Side-chain recognition between a minibinder and nucleoside diphosphate kinase

A surface that mixes hydrophobic side chains with charges of both signs poses a problem of balance: a partner must cover the nonpolar groups while compensating any charge that it takes out of water. The site studied here, on nucleoside diphosphate kinase from Fervidobacterium nodosum, was such a surface, largely helical, with phenylalanines and a leucine among glutamates, lysines and an arginine.

Target sequence: MERTFVILKPNAVRRGLVGEILKRFEQRGIKIVGLKFLKMTREQAEKLYEPHKGKQFYDELLEFMLSGPIVAVILEAPRCLELVRHIVGATDPLKAEAGSIRGEFALTVTKNLIHASDSTDNFIRESSIFFSPSEIIDYYLDVQDDI

The starting minibinder had 63 residues and faced the site with two helices joined by a loop.

Starting sequence: SLEAQRANLIARIAVQEGVLEEMERNVANGNPEGEYGTEEQLEIAQDIVRFLREELARVRALL

Predicted complex (target, then binder):
């Protein structure tokens, strides 16, 4: 089993998309093992985005991420890093019809609503900013594929 | 004031649109730094402009 770290960004929360986004992970059989609703501190934002310090957009990035509450999530599944980044970066409207609202809120904006760790090292670094070990919960997931 | 917030957002959008345009131009010209970090930085710059424009629209709706 592999873990990754995800942030639902302030715009996702303001648009009321938290439930929809979490549902997409759970529908793929991905287990939630950490979940927090919080307003990021400036220190947390600076630690999270340290690799971008000094870029021309850095101060605005911090202002965006501090603009409202976030949902911090730790997810667990086989090949979770790859699986989650695929879900976040790829929106598949297989059943959506041409001209429908085929994901105005689910498809075309998913990338800008969600941060997902890109490596094991970044999962460890990023998640430790928001979660202590005692806040990561091990439990059994009931898989009921036909219900 | 709401009018002061509007003016502030317009100025910040202009700056960040310039940042985004520079990044887009560098990508189009074959950025020799290339690779993962450049794509991520472009996405961040796009997100910031989108965020600021949404904030401007919210402020305009209250005026």

All structures and effects on binding described here were computed rather than measured. Each round tested a variant of the running best and was ranked against it.

Round 1 made p.Glu55Lys in binder helix 2, where the glutamate had no steady contact with the target. Swapping in lysine gave a stronger predicted binder and was carried forward. The lysine formed a salt bridge with target Glu63, suggesting that a positive charge suited this acidic edge better than a negative one.

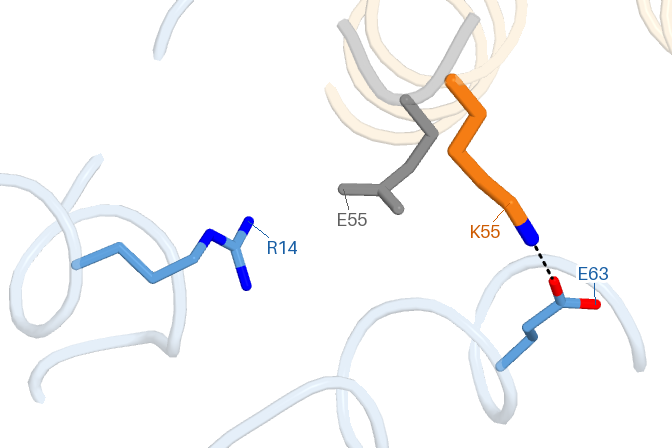
The p.Glu55Lys substitution, with the old side chain gray, the new one orange, and target Arg14 and Glu63 blue. These views use one predicted model apiece and draw its polar contacts as dashes; the text goes by what most predictions agree on, which may be fewer bonds.

Round 2 made p.Ile48Val in helix 2, where the isoleucine rested against target Phe57, Glu60 and Leu61. As modeled, the substitution appeared to enhance binding, and it was kept. Valine, one carbon smaller, retained target Glu60 and Leu61 but no longer reached Phe57. It may have fitted more easily, although the contacts alone did not explain the gain.

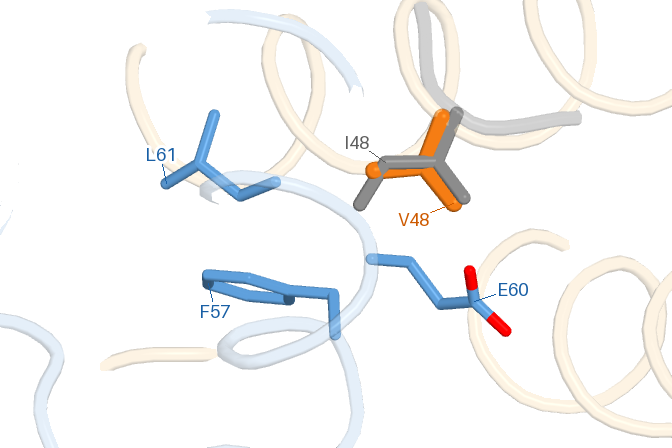
The p.Ile48Val substitution beside target Phe57, Glu60 and Leu61.

In round 3, p.Phe51Asp replaced a helix 2 ring that lay against target Glu63, Phe64 and Ser67. With it applied, predicted binding was reduced, so phenylalanine stayed. Aspartate still touched target Phe64 and paired with target Arg14, but the bridge from binder Lys55 to target Glu63 was lost. The new charge pairing probably could not repay that loss and the missing ring.

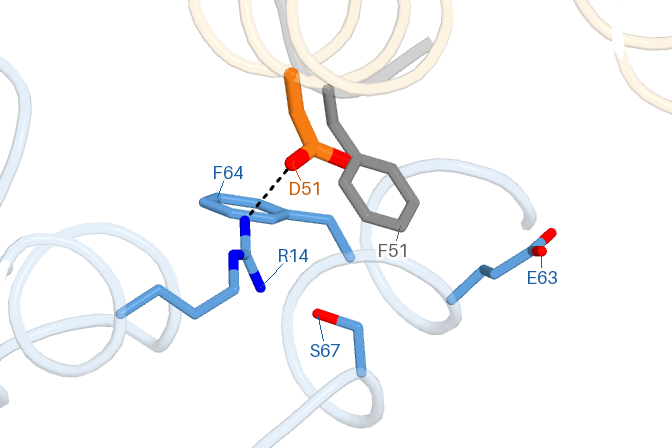
The p.Phe51Asp substitution with target Arg14, Glu63, Phe64 and Ser67.

Round 4 combined p.Glu40Ser, p.Asp47Leu and p.Val48Trp in helix 2. Binder Glu40 had touched target His52 near the like charge of target Asp118, binder Asp47 had paired with target Lys9 and touched Phe64, and the valine had met target Glu60 and Leu61. Computed binding under these substitutions was severely impaired, and they were dropped. The binder could not be placed reliably. Crowding by tryptophan and loss of the salt bridge were plausible causes, but could not be separated.

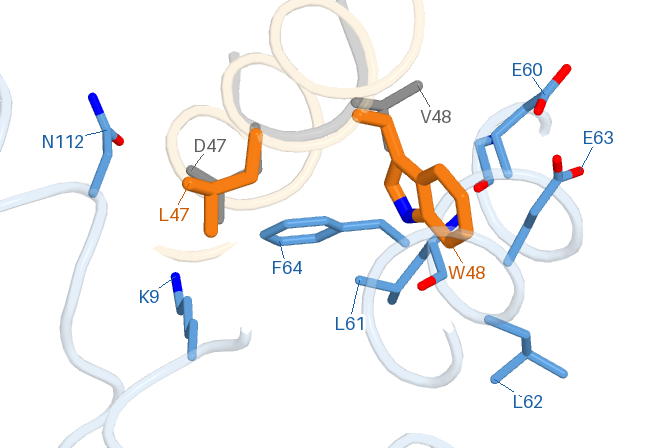
The p.Val48Trp and p.Asp47Leu substitutions laid onto the earlier pose, with target residues including Lys9, Glu60, Leu61 and Phe64.

Round 5 made p.Gln41His in helix 2, where glutamine touched target His52 and Phe57. Relative to the running best, the substitution was predicted to be neutral for binding, and it was not adopted. Histidine kept only the contact with target Phe57, which binder Met23 ceased to touch. Either side chain seemed adequate beside that ring.

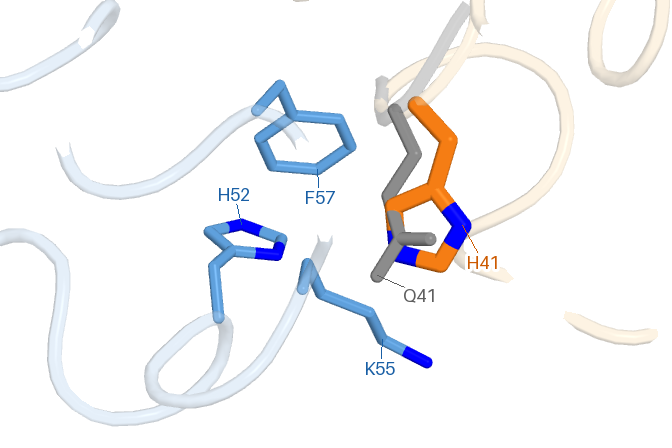
The p.Gln41His substitution near target His52, Lys55 and Phe57.

Round 6 considered p.Leu52His, at a helix 2 leucine that leaned on target Glu60. Predicted affinity was sharply lowered, and leucine was retained. Histidine still met that glutamate, but the binder shifted toward target Phe57, and binder Arg12 and Gln16 lost their hold on target Glu60. The nonpolar leucine probably helped seat the helices in a way that a polar ring could not.

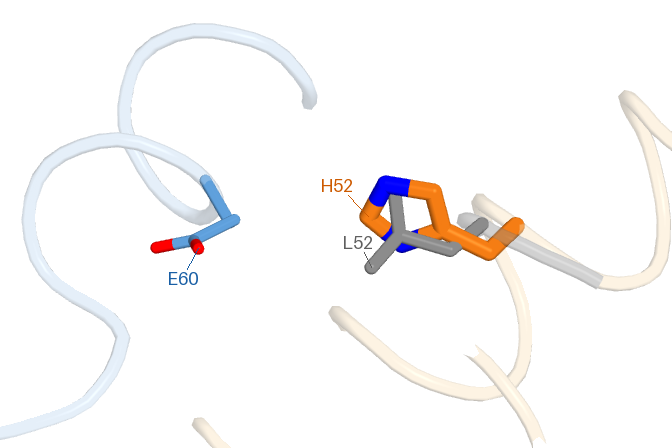
The p.Leu52His substitution beside target Glu60.

Round 7 made p.Gln46Tyr in helix 2, where glutamine only grazed target Asn112. Swapping in tyrosine left predicted binding about equally good, and the running best stood. The ring reached target Arg102 and Phe105, while binder Glu39 and Glu43 paired with target Lys111. These added contacts may have been too exposed to water to count for much.

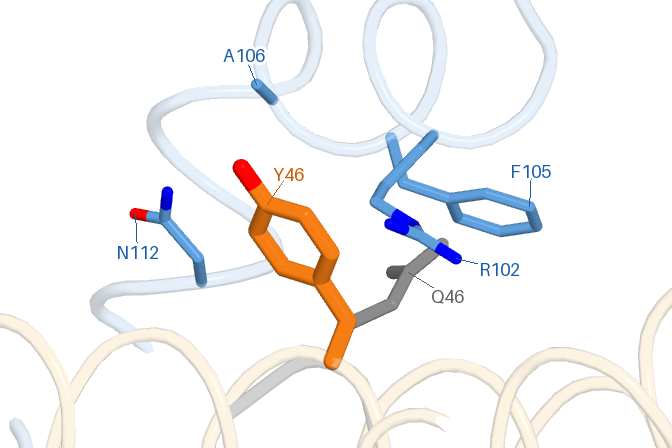
The p.Gln46Tyr substitution with target Arg102, Phe105, Ala106 and Asn112.

In round 8, p.Arg12Tyr replaced a helix 1 arginine that formed salt bridges with target Glu60 and Glu63. The modeled substitution appeared to impair binding greatly and was discarded. No dependable arrangement of the complex emerged, presumably because a neutral ring could not stand in for a positive charge between the carboxylates.

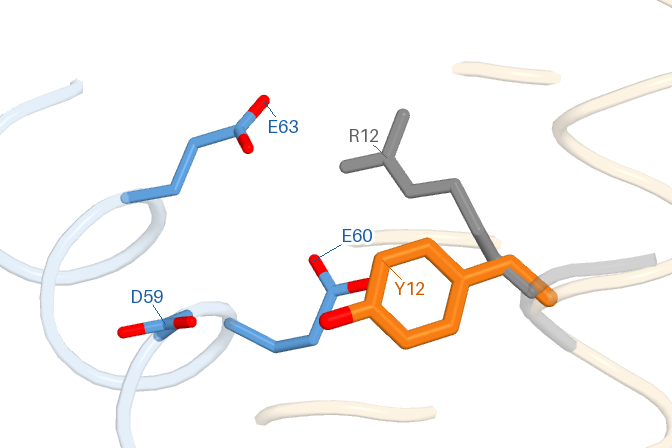
The p.Arg12Tyr substitution laid onto the earlier pose, near target Asp59, Glu60 and Glu63.

Round 9 applied p.Phe51Ile to the binder ring covering target Glu63, Phe64 and Ser67. With isoleucine in place, expected binding was greatly reduced, and phenylalanine again stayed. Isoleucine reached only target Phe64, with which binder Asp47 lost contact. Hydrophobicity alone seemed insufficient without the breadth of a flat ring.

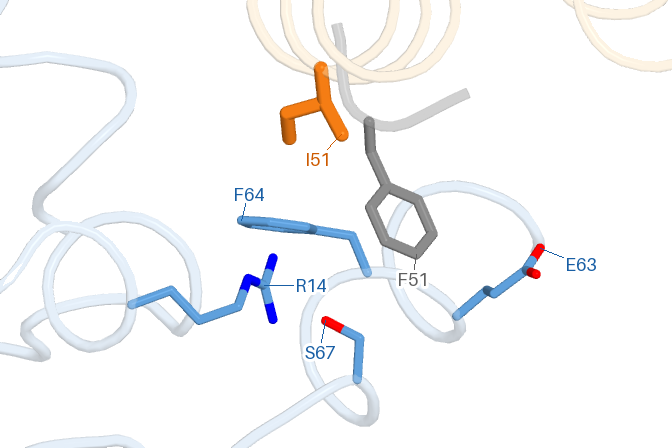
The p.Phe51Ile substitution with target Arg14, Glu63, Phe64 and Ser67.

Round 10 combined p.Glu21Ala and p.Met23Thr in helix 1 with p.Arg58Glu in helix 2. Only the methionine had a steady partner, target Phe57. Predicted binding under these substitutions was improved, and all three were carried forward. None of the new side chains held a steady contact in this variant, so the contacts neither explained the gain nor singled out its source.

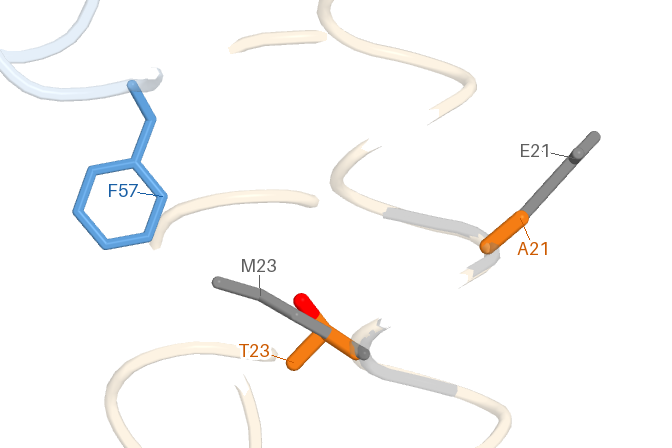
The p.Met23Thr and p.Glu21Ala substitutions with target Phe57.

Round 11 combined p.Arg12Phe, p.Arg50Lys and p.Lys55Leu. Binder Arg12 had bridged target Glu60 and Glu63, binder Lys55 had shared the latter, and binder Arg50 in helix 2 had brushed target Asn112. The set was predicted to be highly detrimental to binding and was rejected. The binder's placement became uncertain. Removing both positive partners of the acidic patch was a likely cause, though no single substitution could be blamed.

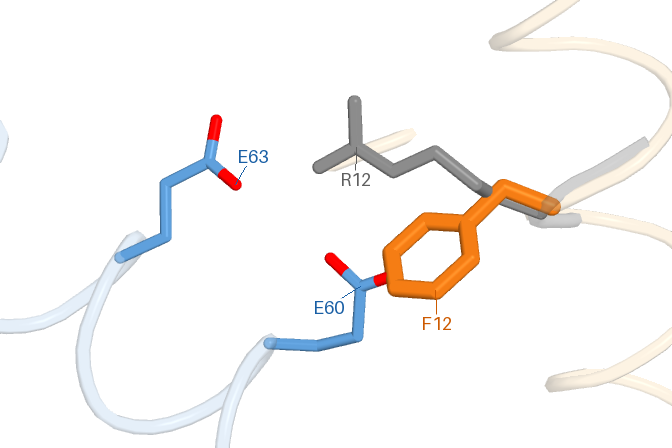
The p.Arg12Phe substitution laid onto the earlier pose, beside target Glu60 and Glu63.

Round 12 considered p.Glu35Gln in the binder loop, where glutamate lay against target Lys55. Computed affinity was lowered relative to the running best, so glutamate remained. Glutamine, similar in size but neutral, made no lasting contact, which suggested that the negative charge had helped hold the loop near the lysine.

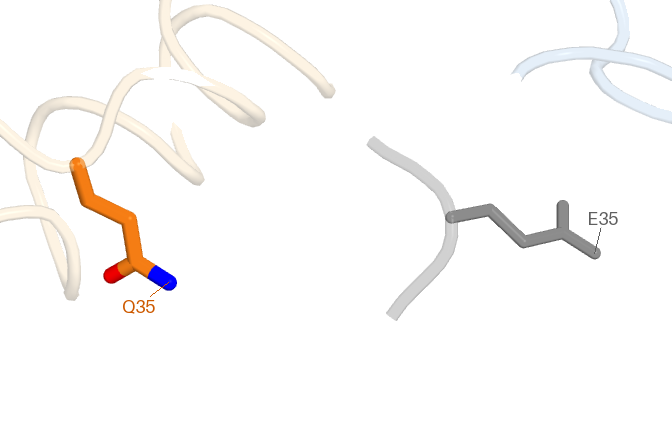
The p.Glu35Gln substitution, with the old binder laid onto the new pose and no target residue close enough to draw.

Round 13 made p.Gly34Ala at the neighboring loop position, which had no steady partner on the target. Swapping in alanine produced a stronger predicted binder, which became the running best. Alanine found no partner either, but the backbone of binder Glu35 gained a hydrogen bond to target Lys55. Being less flexible than glycine, alanine may have settled the loop into a suitable shape.

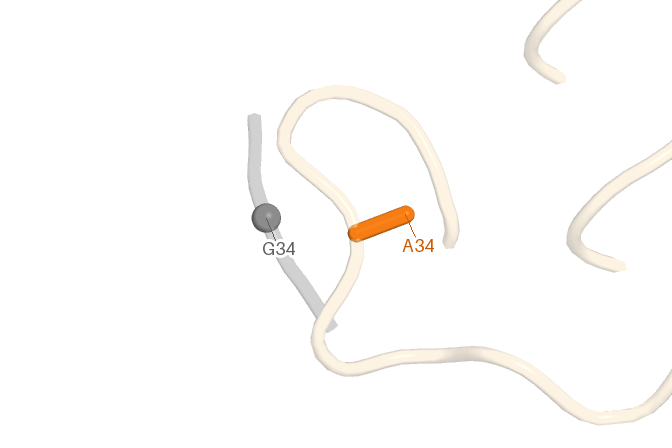
The p.Gly34Ala substitution, with no target residue close enough to draw.

Round 14 combined p.Gln41Thr, p.Glu43Arg and p.Glu58Gln in helix 2. Binder Gln41 had touched target Phe57, binder Glu43 had paired with target Lys9 and touched Lys111, and binder Glu58 by now formed a salt bridge with target Arg14. With the set applied, predicted binding was greatly reduced, and it was dropped. Threonine kept its contact, but both bridges vanished, the new arginine approached target Arg85, and the binder loop lost contacts with target Lys55 and Gln56. Poorer charge matching probably contributed, although the substitutions were not tested separately.

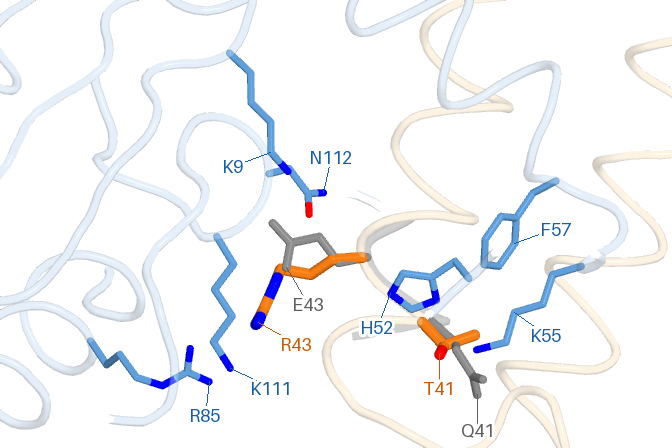
The p.Glu43Arg and p.Gln41Thr substitutions, with target residues including Lys9, Phe57, Arg85 and Lys111.

Round 15 made p.Arg50Leu, where the binder's arginine lightly touched target Asn11, Phe64 and Asn112. Modeled binding under this substitution was roughly preserved, and the running best was unchanged. Leucine settled against target Phe105 and Asn112, apparently trading marginal contacts for others of similar worth.

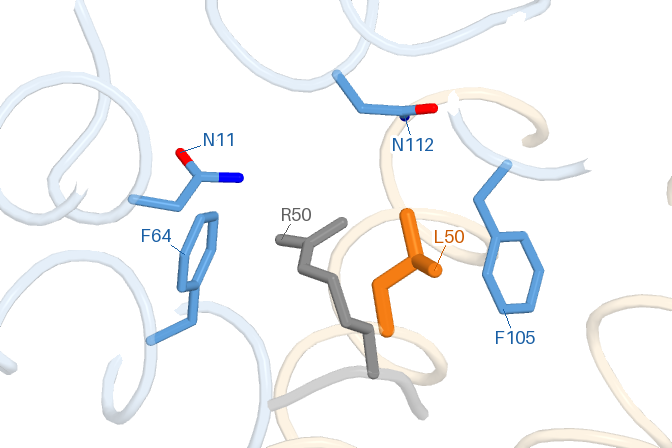
The p.Arg50Leu substitution with target Asn11, Phe64, Phe105 and Asn112.

In round 16, p.Arg12Thr replaced the binder arginine paired with target Glu60 and Glu63. The substitution was predicted to be strongly detrimental to binding and was not kept. Threonine made no steady contact, the binder moved, and contacts from its Gln16 and Glu35 were lost. Together with the tyrosine result, this suggested that the long, charged arginine anchored the binder's orientation.

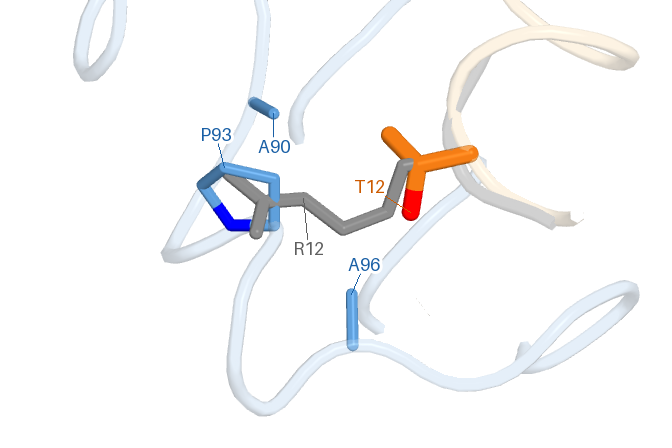
The p.Arg12Thr substitution, with the old binder laid onto the new pose near target Ala90, Pro93 and Ala96.

Round 17 considered p.Phe51Tyr, at the binder ring resting on target Glu63, Phe64 and Ser67. Predicted affinity was neither appreciably raised nor lowered, and phenylalanine was retained. Tyrosine preserved that packing and added a hydrogen bond to target Glu63. Set beside aspartate and isoleucine, it implied that the aromatic ring mattered, while the new bond perhaps merely replaced one to water.

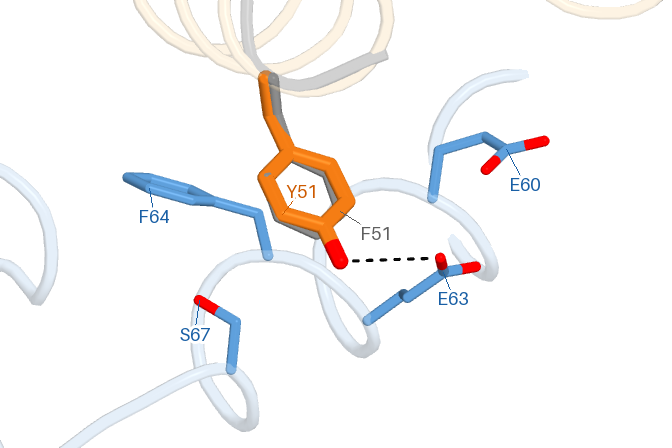
The p.Phe51Tyr substitution with target Glu60, Glu63, Phe64 and Ser67.

The best design overall was the variant from round 13, carrying p.Glu21Ala, p.Met23Thr, p.Gly34Ala, p.Ile48Val, p.Glu55Lys and p.Arg58Glu. It ranked far above the start in predicted binding, and its interface was modeled with confidence.

Final sequence: SLEAQRANLIARIAVQEGVLAETERNVANGNPEAEYGTEEQLEIAQDVVRFLREKLAEVRALL

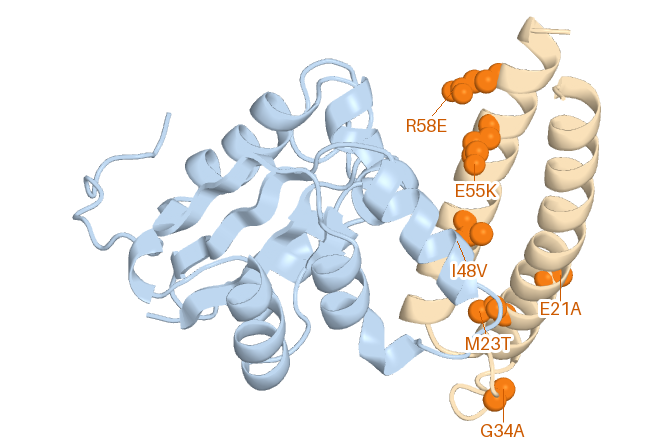
The whole final complex, with the target pale blue, the binder pale orange, and side chains that differ from the start as orange spheres.

The predictions favored a binder that matched the target's charges around a closely fitted nonpolar center. The acidic patch of target Glu60 and Glu63 called for arginine at binder position 12, supported by lysine at 55. Target Lys9 was met by binder Glu43 and Asp47, and target Arg14 by binder Glu58, although these acids were varied only in combinations. At the center, the predictions preferred an aromatic ring at binder position 51, leucine at 52 and a compact valine at 48, alongside the untested Ile44. In the binder loop they preferred alanine at 34 and glutamate at 35, facing target Lys55.

Binder positions 41, 46 and 50 each tolerated a substitution without predicted benefit. The predictions argued against removing the charge at binder position 12 or 35, placing histidine at 52, or giving up the ring at 51. Less certainly, they also disfavored a bulky side chain at 48 and a positive charge at 43.